User: The target is a putative pterin-4-alpha-carbinolamine dehydratase from Litorimonas taeanensis, possibly one domain of it.

Target sequence: METLNPKDVAQDLDGWTGGDDFITKVFRFDDFAQAFGWMTQIAIIADKMDHHPEWFNVYNRVDVTLTTHDAGGVTEKDVTLAKAMEKAAT

Starting nanobody: DVQLVESGGGSVQAGGSLRLSCAASGKTYYLRMFGWFRQAPGKEREGVAAGFTYNGRRYYADSVKGRFTVSLDNAENTVYLQMNSLKPEDTALYYCAAAEEISAEYFEAEKYDYWGQGTQVTVSS

Numbering is sequential along each chain, with no antibody scheme. What is the site like?

Reply: It lies mostly on strands, where target F22, V26, F56 and V58 sit among charged R28, E54, R61 and D63. A target loop carrying D20 and D21 and the helical H69 also contribute. All structures and outcomes here are computed, not measured.

User: In the binder's CDR1, R32 rests on target F56 and pairs with D63, close to R61. In CDR2, R57 pairs with target D21 and E54 and contacts T67 and H69. Say we introduce R32Y and R57K. Gain, loss, or no real change?

Reply: A predicted loss. The variant cannot be placed reliably on the target, so its contacts offer no explanation, and neither mutation can be blamed alone. The starting design remains our template, the best so far.

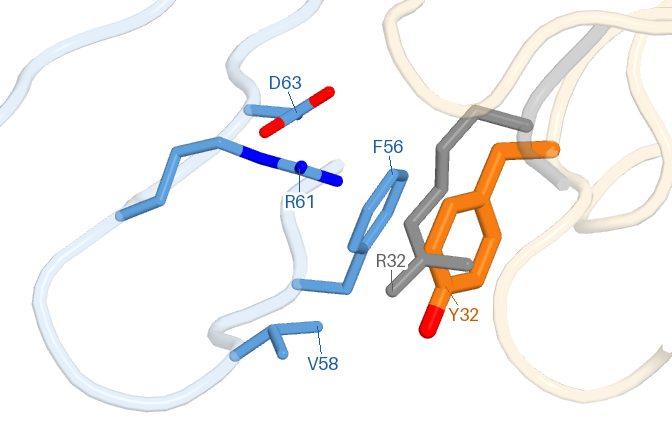
Binder R32Y, with the old side chain gray, the new one orange, and target F56, V58, R61 and D63 blue. These views use one predicted model apiece and draw its polar contacts as dashes; the text goes by what most predictions agree on, which may be fewer bonds.

User: R32G removes that same CDR1 arginine, and E105D shortens a CDR3 residue with no steady contact. Does the pair damage the interface?

Reply: No, it is predicted to benefit binding, and this becomes the template. G32 only grazes target R61 and D63, as D105 does target K7 and T17. Binder Y30 gains contacts with target V58 and R61, and binder E101 with target V26, though binder R57 and Y106 give up some contact. Removing a positive charge beside target R61 may help, but the mutations are not separated.

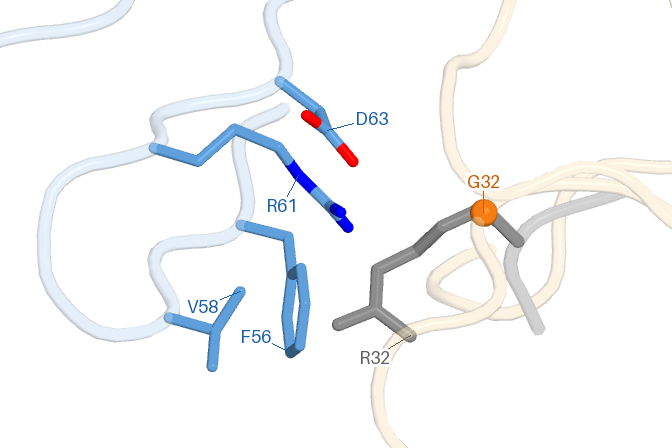
Binder R32G beside target F56, V58, R61 and D63.

User: Y54 in CDR2 lies against target E54, W55, F56 and D63 and hydrogen-bonds to T65. Does the Y54R variant bind more tightly or more loosely than the template?

Reply: More tightly, by prediction, so it is carried forward. R54 keeps only the packing against target F56, which binder Y29 now joins. These contacts do not readily explain the gain.

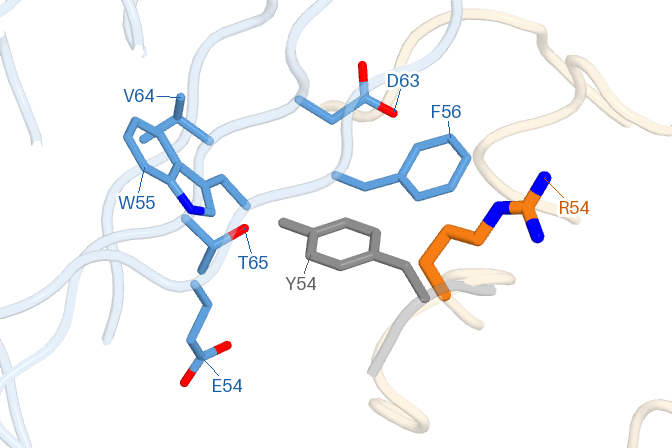
Binder Y54R among target E54, W55, F56, D63, V64 and T65.

User: Y30 in CDR1 covers target V58, and its backbone bonds to target R61. In CDR2, F52 rests on target F22, and N55 brushes target E54 and T65. Can I order Y30F, F52D and N55D together without losing binding?

Reply: No, predicted binding drops sharply. F30 preserves the tyrosine's contacts, but D52 loses target F22, and D55 puts a negative charge against target E54. Binder R54 now pairs with target D63 while nearing R61. Lost aromatic packing and charge repulsion are plausible causes, neither of them isolated.

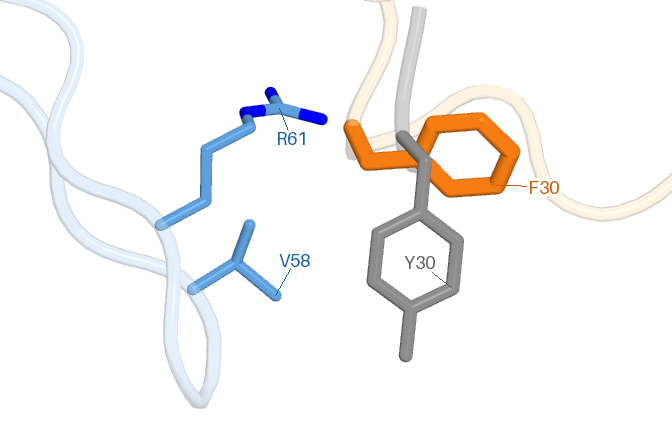
Binder Y30F beside target V58 and R61.

User: I need a binder at least as good as the template. Does Y30G, which removes the ring lying on target V58, clear that bar?

Reply: No, it is predicted to fall short. G30 retains the backbone bond to target R61 but leaves V58 uncovered, suggesting that the side chain's packing matters too.

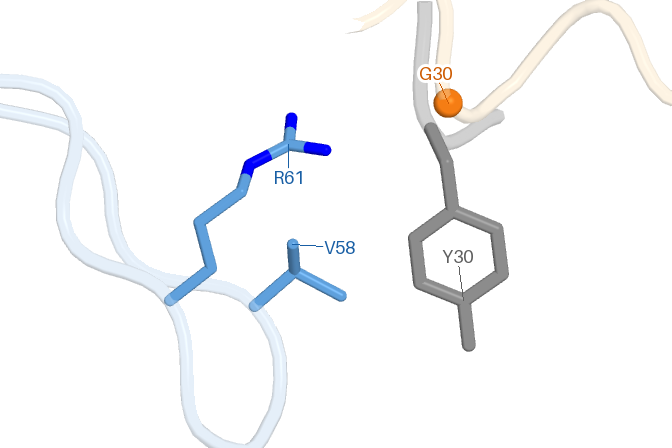
Binder Y30G beside target V58 and R61.

User: In CDR3, S103 lightly touches target T17 and T24, and Y106 skims target D20 and F22. Say we combine S103D and Y106F with Y30H, over target V58. Gain, loss, or no real change?

Reply: A loss, as modelled. H30 keeps the backbone bond but loses target V58, and binder Y29 leaves target F56. D103 settles on target T17, F106 grazes target F22, and binder D105 pairs with target K7. The lost CDR1 packing may outweigh those additions.

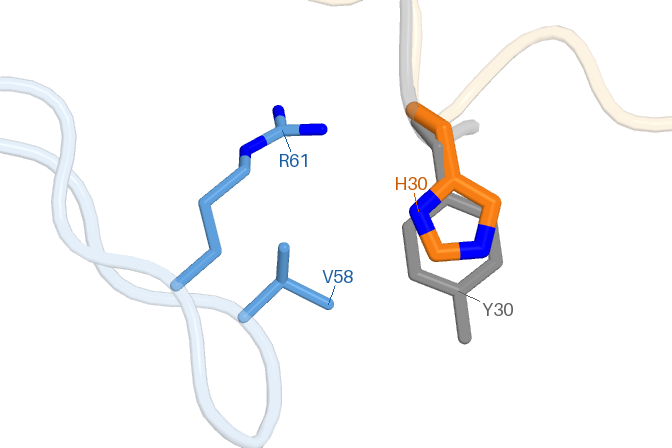
Binder Y30H beside target V58 and R61.

User: Y30D replaces the ring on target V58 with a short acid. Does that damage the interface?

Reply: Yes, binding is expected to suffer. D30 makes only faint contact with target R61, and binder Y29 again leaves target F56. A carboxylate is probably a poor partner for valine, even with an arginine nearby.

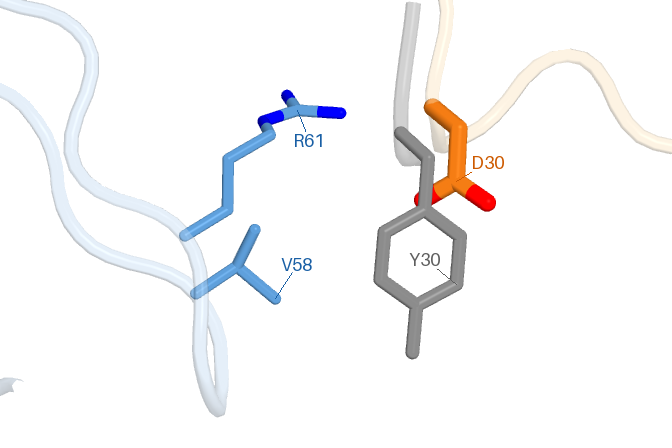
Binder Y30D beside target V58 and R61.

User: G56 in CDR2 has no steady contact with the target. Does the G56D variant bind more tightly or more loosely?

Reply: Neither; it is predicted to bind about as well. D56 also finds no lasting partner, which fits that result. The template keeps its glycine.

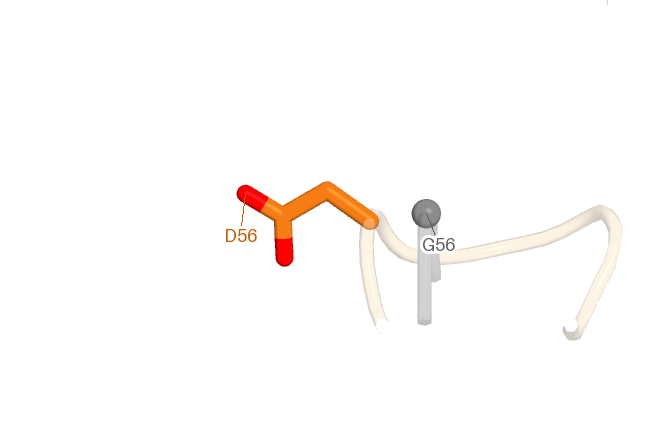
Binder G56D, with no target residue close enough to draw.

User: Y29 in CDR1 lies on target F56 and V58, binder R54 meets target F56, and A109 in CDR3 has no steady contact. Can I order Y29D, R54F and A109P together without losing binding?

Reply: Yes, predicted binding improves, and all three enter the template. F54 spreads across target E54, W55, F56 and D63, while D29 only brushes the tyrosine's former partners and P109 stays off the interface. Binder F52 gains packing on target T65, binder N55 bonds to target E54, and the binder's I102 backbone bonds to target D63, though binder A104 loses its bond to target T17. The phenyl ring may suit this patch, but the gain belongs to the combination.

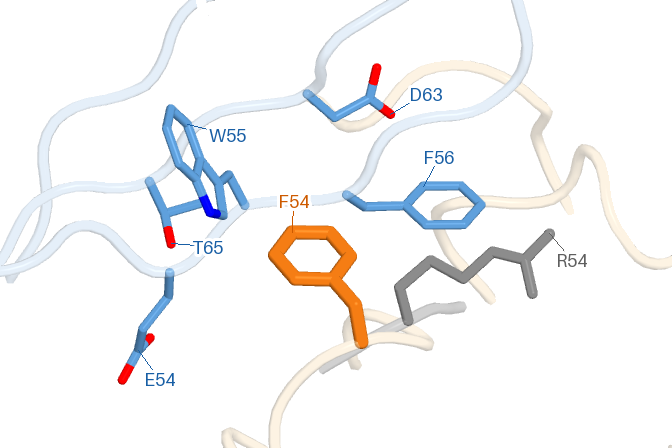
Binder R54F among target E54, W55, F56, D63 and T65.

User: Binder Y30 contacts target V58 and R61, and binder N55 bonds to target E54. E101 in CDR3 rests on target V26 and forms a salt bridge with R28. I need to at least match the template. Does Y30I with N55Y and E101F manage that?

Reply: No, the prediction falls far short, with no dependable bound arrangement. Replacing two polar partners with bulky rings could be responsible, although a contribution from Y30I cannot be excluded.

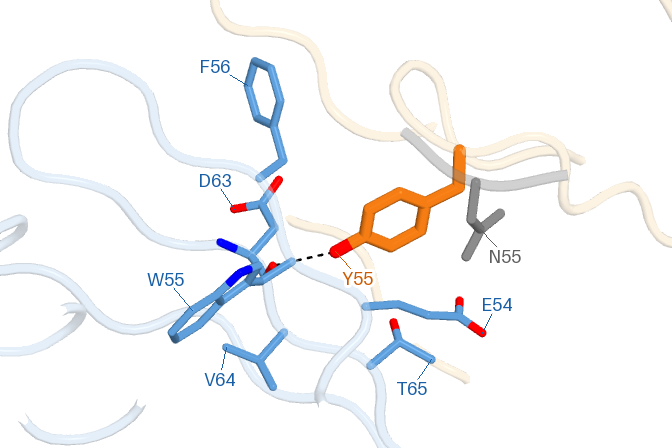
Binder N55Y with target E54, W55, F56, D63, V64 and T65.

User: I102 in CDR3 sits against target D63 and bonds to it through the backbone. Say we engineer in I102Y. Gain, loss, or no real change?

Reply: A large predicted loss. The binder's placement becomes uncertain, leaving no contacts to interpret. Tyrosine may be too large where the backbone approaches the target strand so closely.

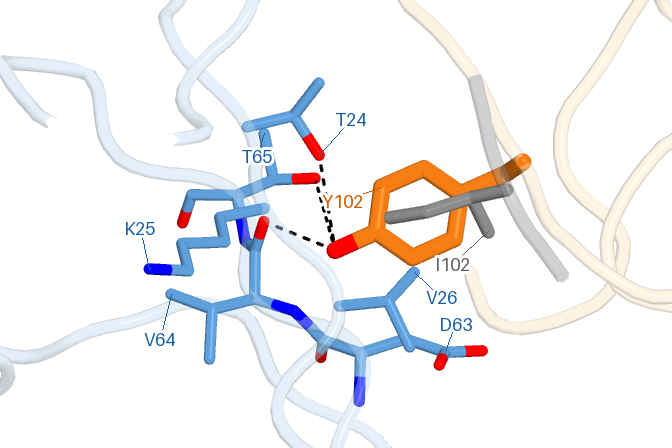
Binder I102Y among target T24, K25, V26, D63, V64 and T65.

User: Y30 still covers target V58 and bonds to R61. Does Y30H alone damage the interface?

Reply: No, predicted binding holds, and the template stays unchanged. H30 keeps both contacts here, and binder Y59 gains a hydrogen bond to target D21. Histidine seems adequate when it reaches target V58, which it fails to do in the earlier combination.

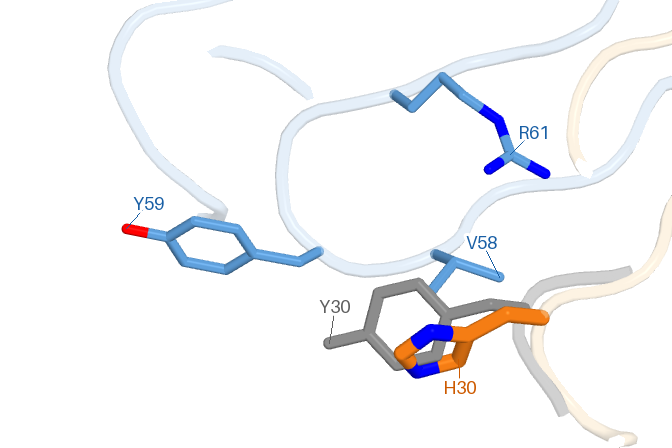
Binder Y30H beside target V58, Y59 and R61.

User: L31 in CDR1 only grazes target F56. Does the L31M variant bind more tightly or more loosely?

Reply: More loosely, according to the prediction. M31 has no steady contact. Binder F52 loses its packing on target T65, and binder I102 and Y106 lose their bonds to target D63 and D20, although binder R57 and A104 gain contacts. Leucine may help position the loops from behind the interface.

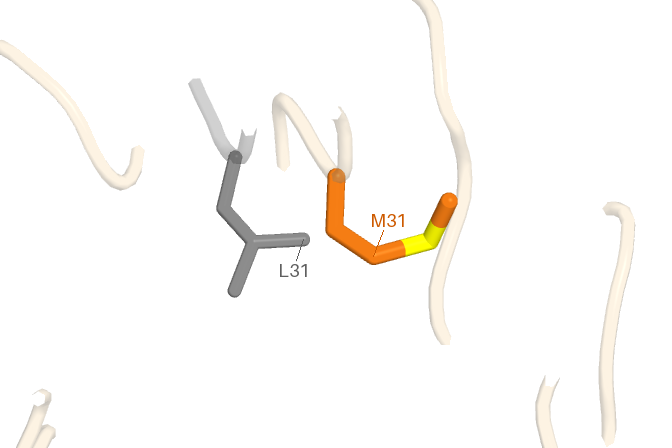
Binder L31M, with no target residue close enough to draw.

User: Binder G56 still has no steady partner. Can I order G56D on the present template without losing binding?

Reply: Yes, binding is expected to improve, and this becomes the template. D56 makes no lasting contact itself, but binder Y59 gains a hydrogen bond to target D21. That bond also appears with Y30H without a gain, so it is an incomplete explanation. Since G56D is neutral on the earlier template, its effect seems indirect and dependent on the surrounding sequence.

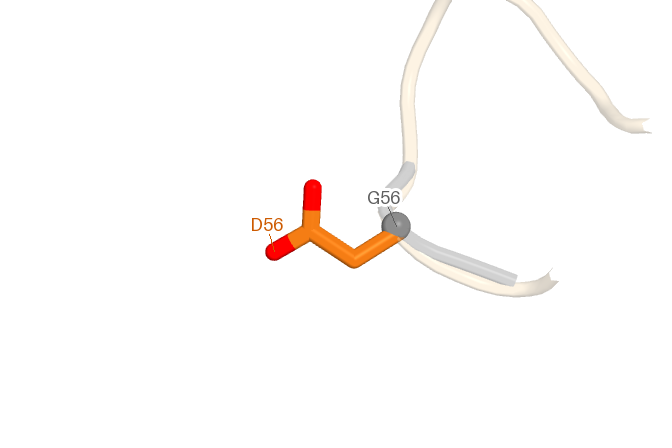
Binder G56D, with no target residue within drawing range.

User: Binder F54 covers target E54, W55, F56, D63 and T65. Y59 in CDR2 bonds to target D21 and rests on F22. My bar is still the template. Does F54G with Y59H clear it?

Reply: No, predicted binding falls far below it. G54 scarcely reaches target F56, and H59 keeps target F22 but loses D21. Binder N55 and R57 also lose hydrogen bonds to target E54 and H69. Removing the broadly packed ring is a likely cause, though Y59H may share the blame.

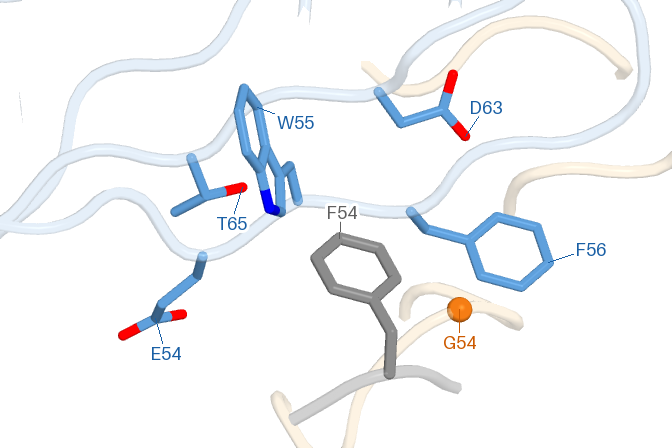
Binder F54G among target E54, W55, F56, D63 and T65.

User: Binder E101 lies against target V26 and R61 and pairs with R28. Say we make E101W. Gain, loss, or no real change?

Reply: A large computed loss, with no reliable placement on the target. An acid suits a spot beside two arginines, whereas tryptophan removes the charge and adds bulk. That inference also fits the variant containing E101F.

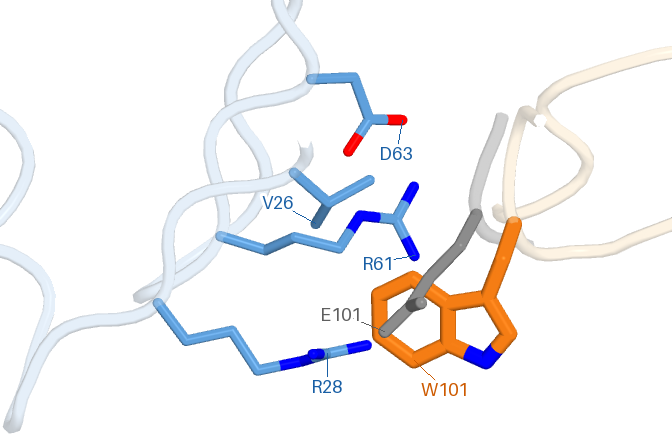
Binder E101W beside target V26, R28, R61 and D63.

User: Binder D29 brushes target F56 and V58. Binder R57 forms salt bridges with target D21 and E54 and bonds to H69. Does D29L with R57F damage the interface?

Reply: Yes, modelled binding suffers. L29 only skims target F56. F57 lies against target F22, E54, T65, T67 and H69 but cannot form salt bridges, and binder D56 now sits near the like-charged target E54. Binder N55 and I102 also lose their bonds to target E54 and D63. Packing probably cannot replace charge pairing here, though R57F is not isolated.

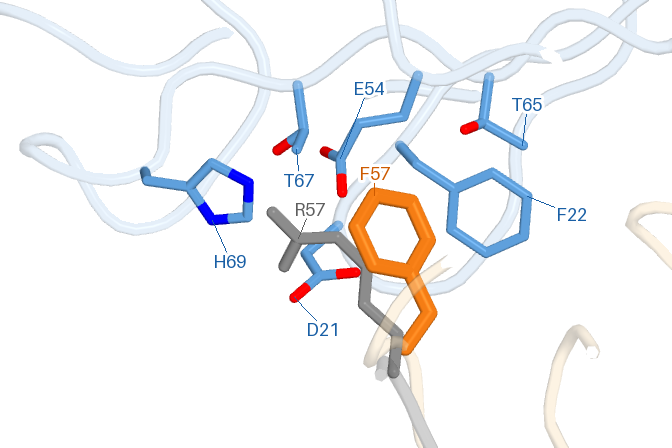
Binder R57F among target D21, F22, E54, T65, T67 and H69.

User: Which design is best overall?

Reply: The one carrying Y29D, R32G, Y54F, G56D, E105D and A109P. Its predicted binding is far better than the starting design's, and its interface is modelled with confidence.

Final sequence: DVQLVESGGGSVQAGGSLRLSCAASGKTDYLGMFGWFRQAPGKEREGVAAGFTFNDRRYYADSVKGRFTVSLDNAENTVYLQMNSLKPEDTALYYCAAAEEISADYFEPEKYDYWGQGTQVTVSS

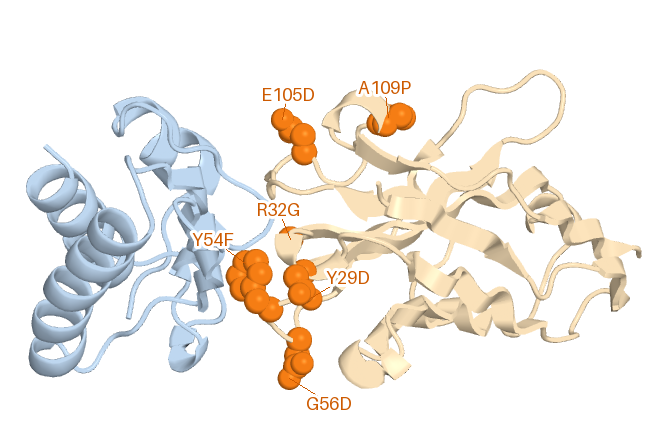
The whole final complex, with the target pale blue, the binder pale orange, and side chains that differ from the start as orange spheres.

User: What does this target want from a binder?

Reply: The predictions favor rings on its exposed hydrophobic residues: binder F54 over target F56, binder F52 and Y59 around target F22, and tyrosine or histidine at binder position 30 over target V58. Position 54 has some latitude, since arginine outperforms tyrosine there.

They also favor complementary charges, with binder R57 facing target D21 and E54, and binder E101 facing target R28. Neutral binder N55 bonds to target E54, while the backbones of binder Y30, E100 and I102 engage target R61 and D63. Binder A104 and Y106 cover target F22 and the adjoining loop. Leucine at binder position 31 and, in the final context, aspartate at 56 are favored despite little direct contact, and the best design has glycine at 32.

In the binder, the predictions argue against bulky aromatics at 101 and 102, glycine or aspartate at 30, and methionine at 31. Less certainly, because the evidence comes from combined mutations, they disfavor acids at 52 and 55, glycine at 54, and replacing the arginine at 57.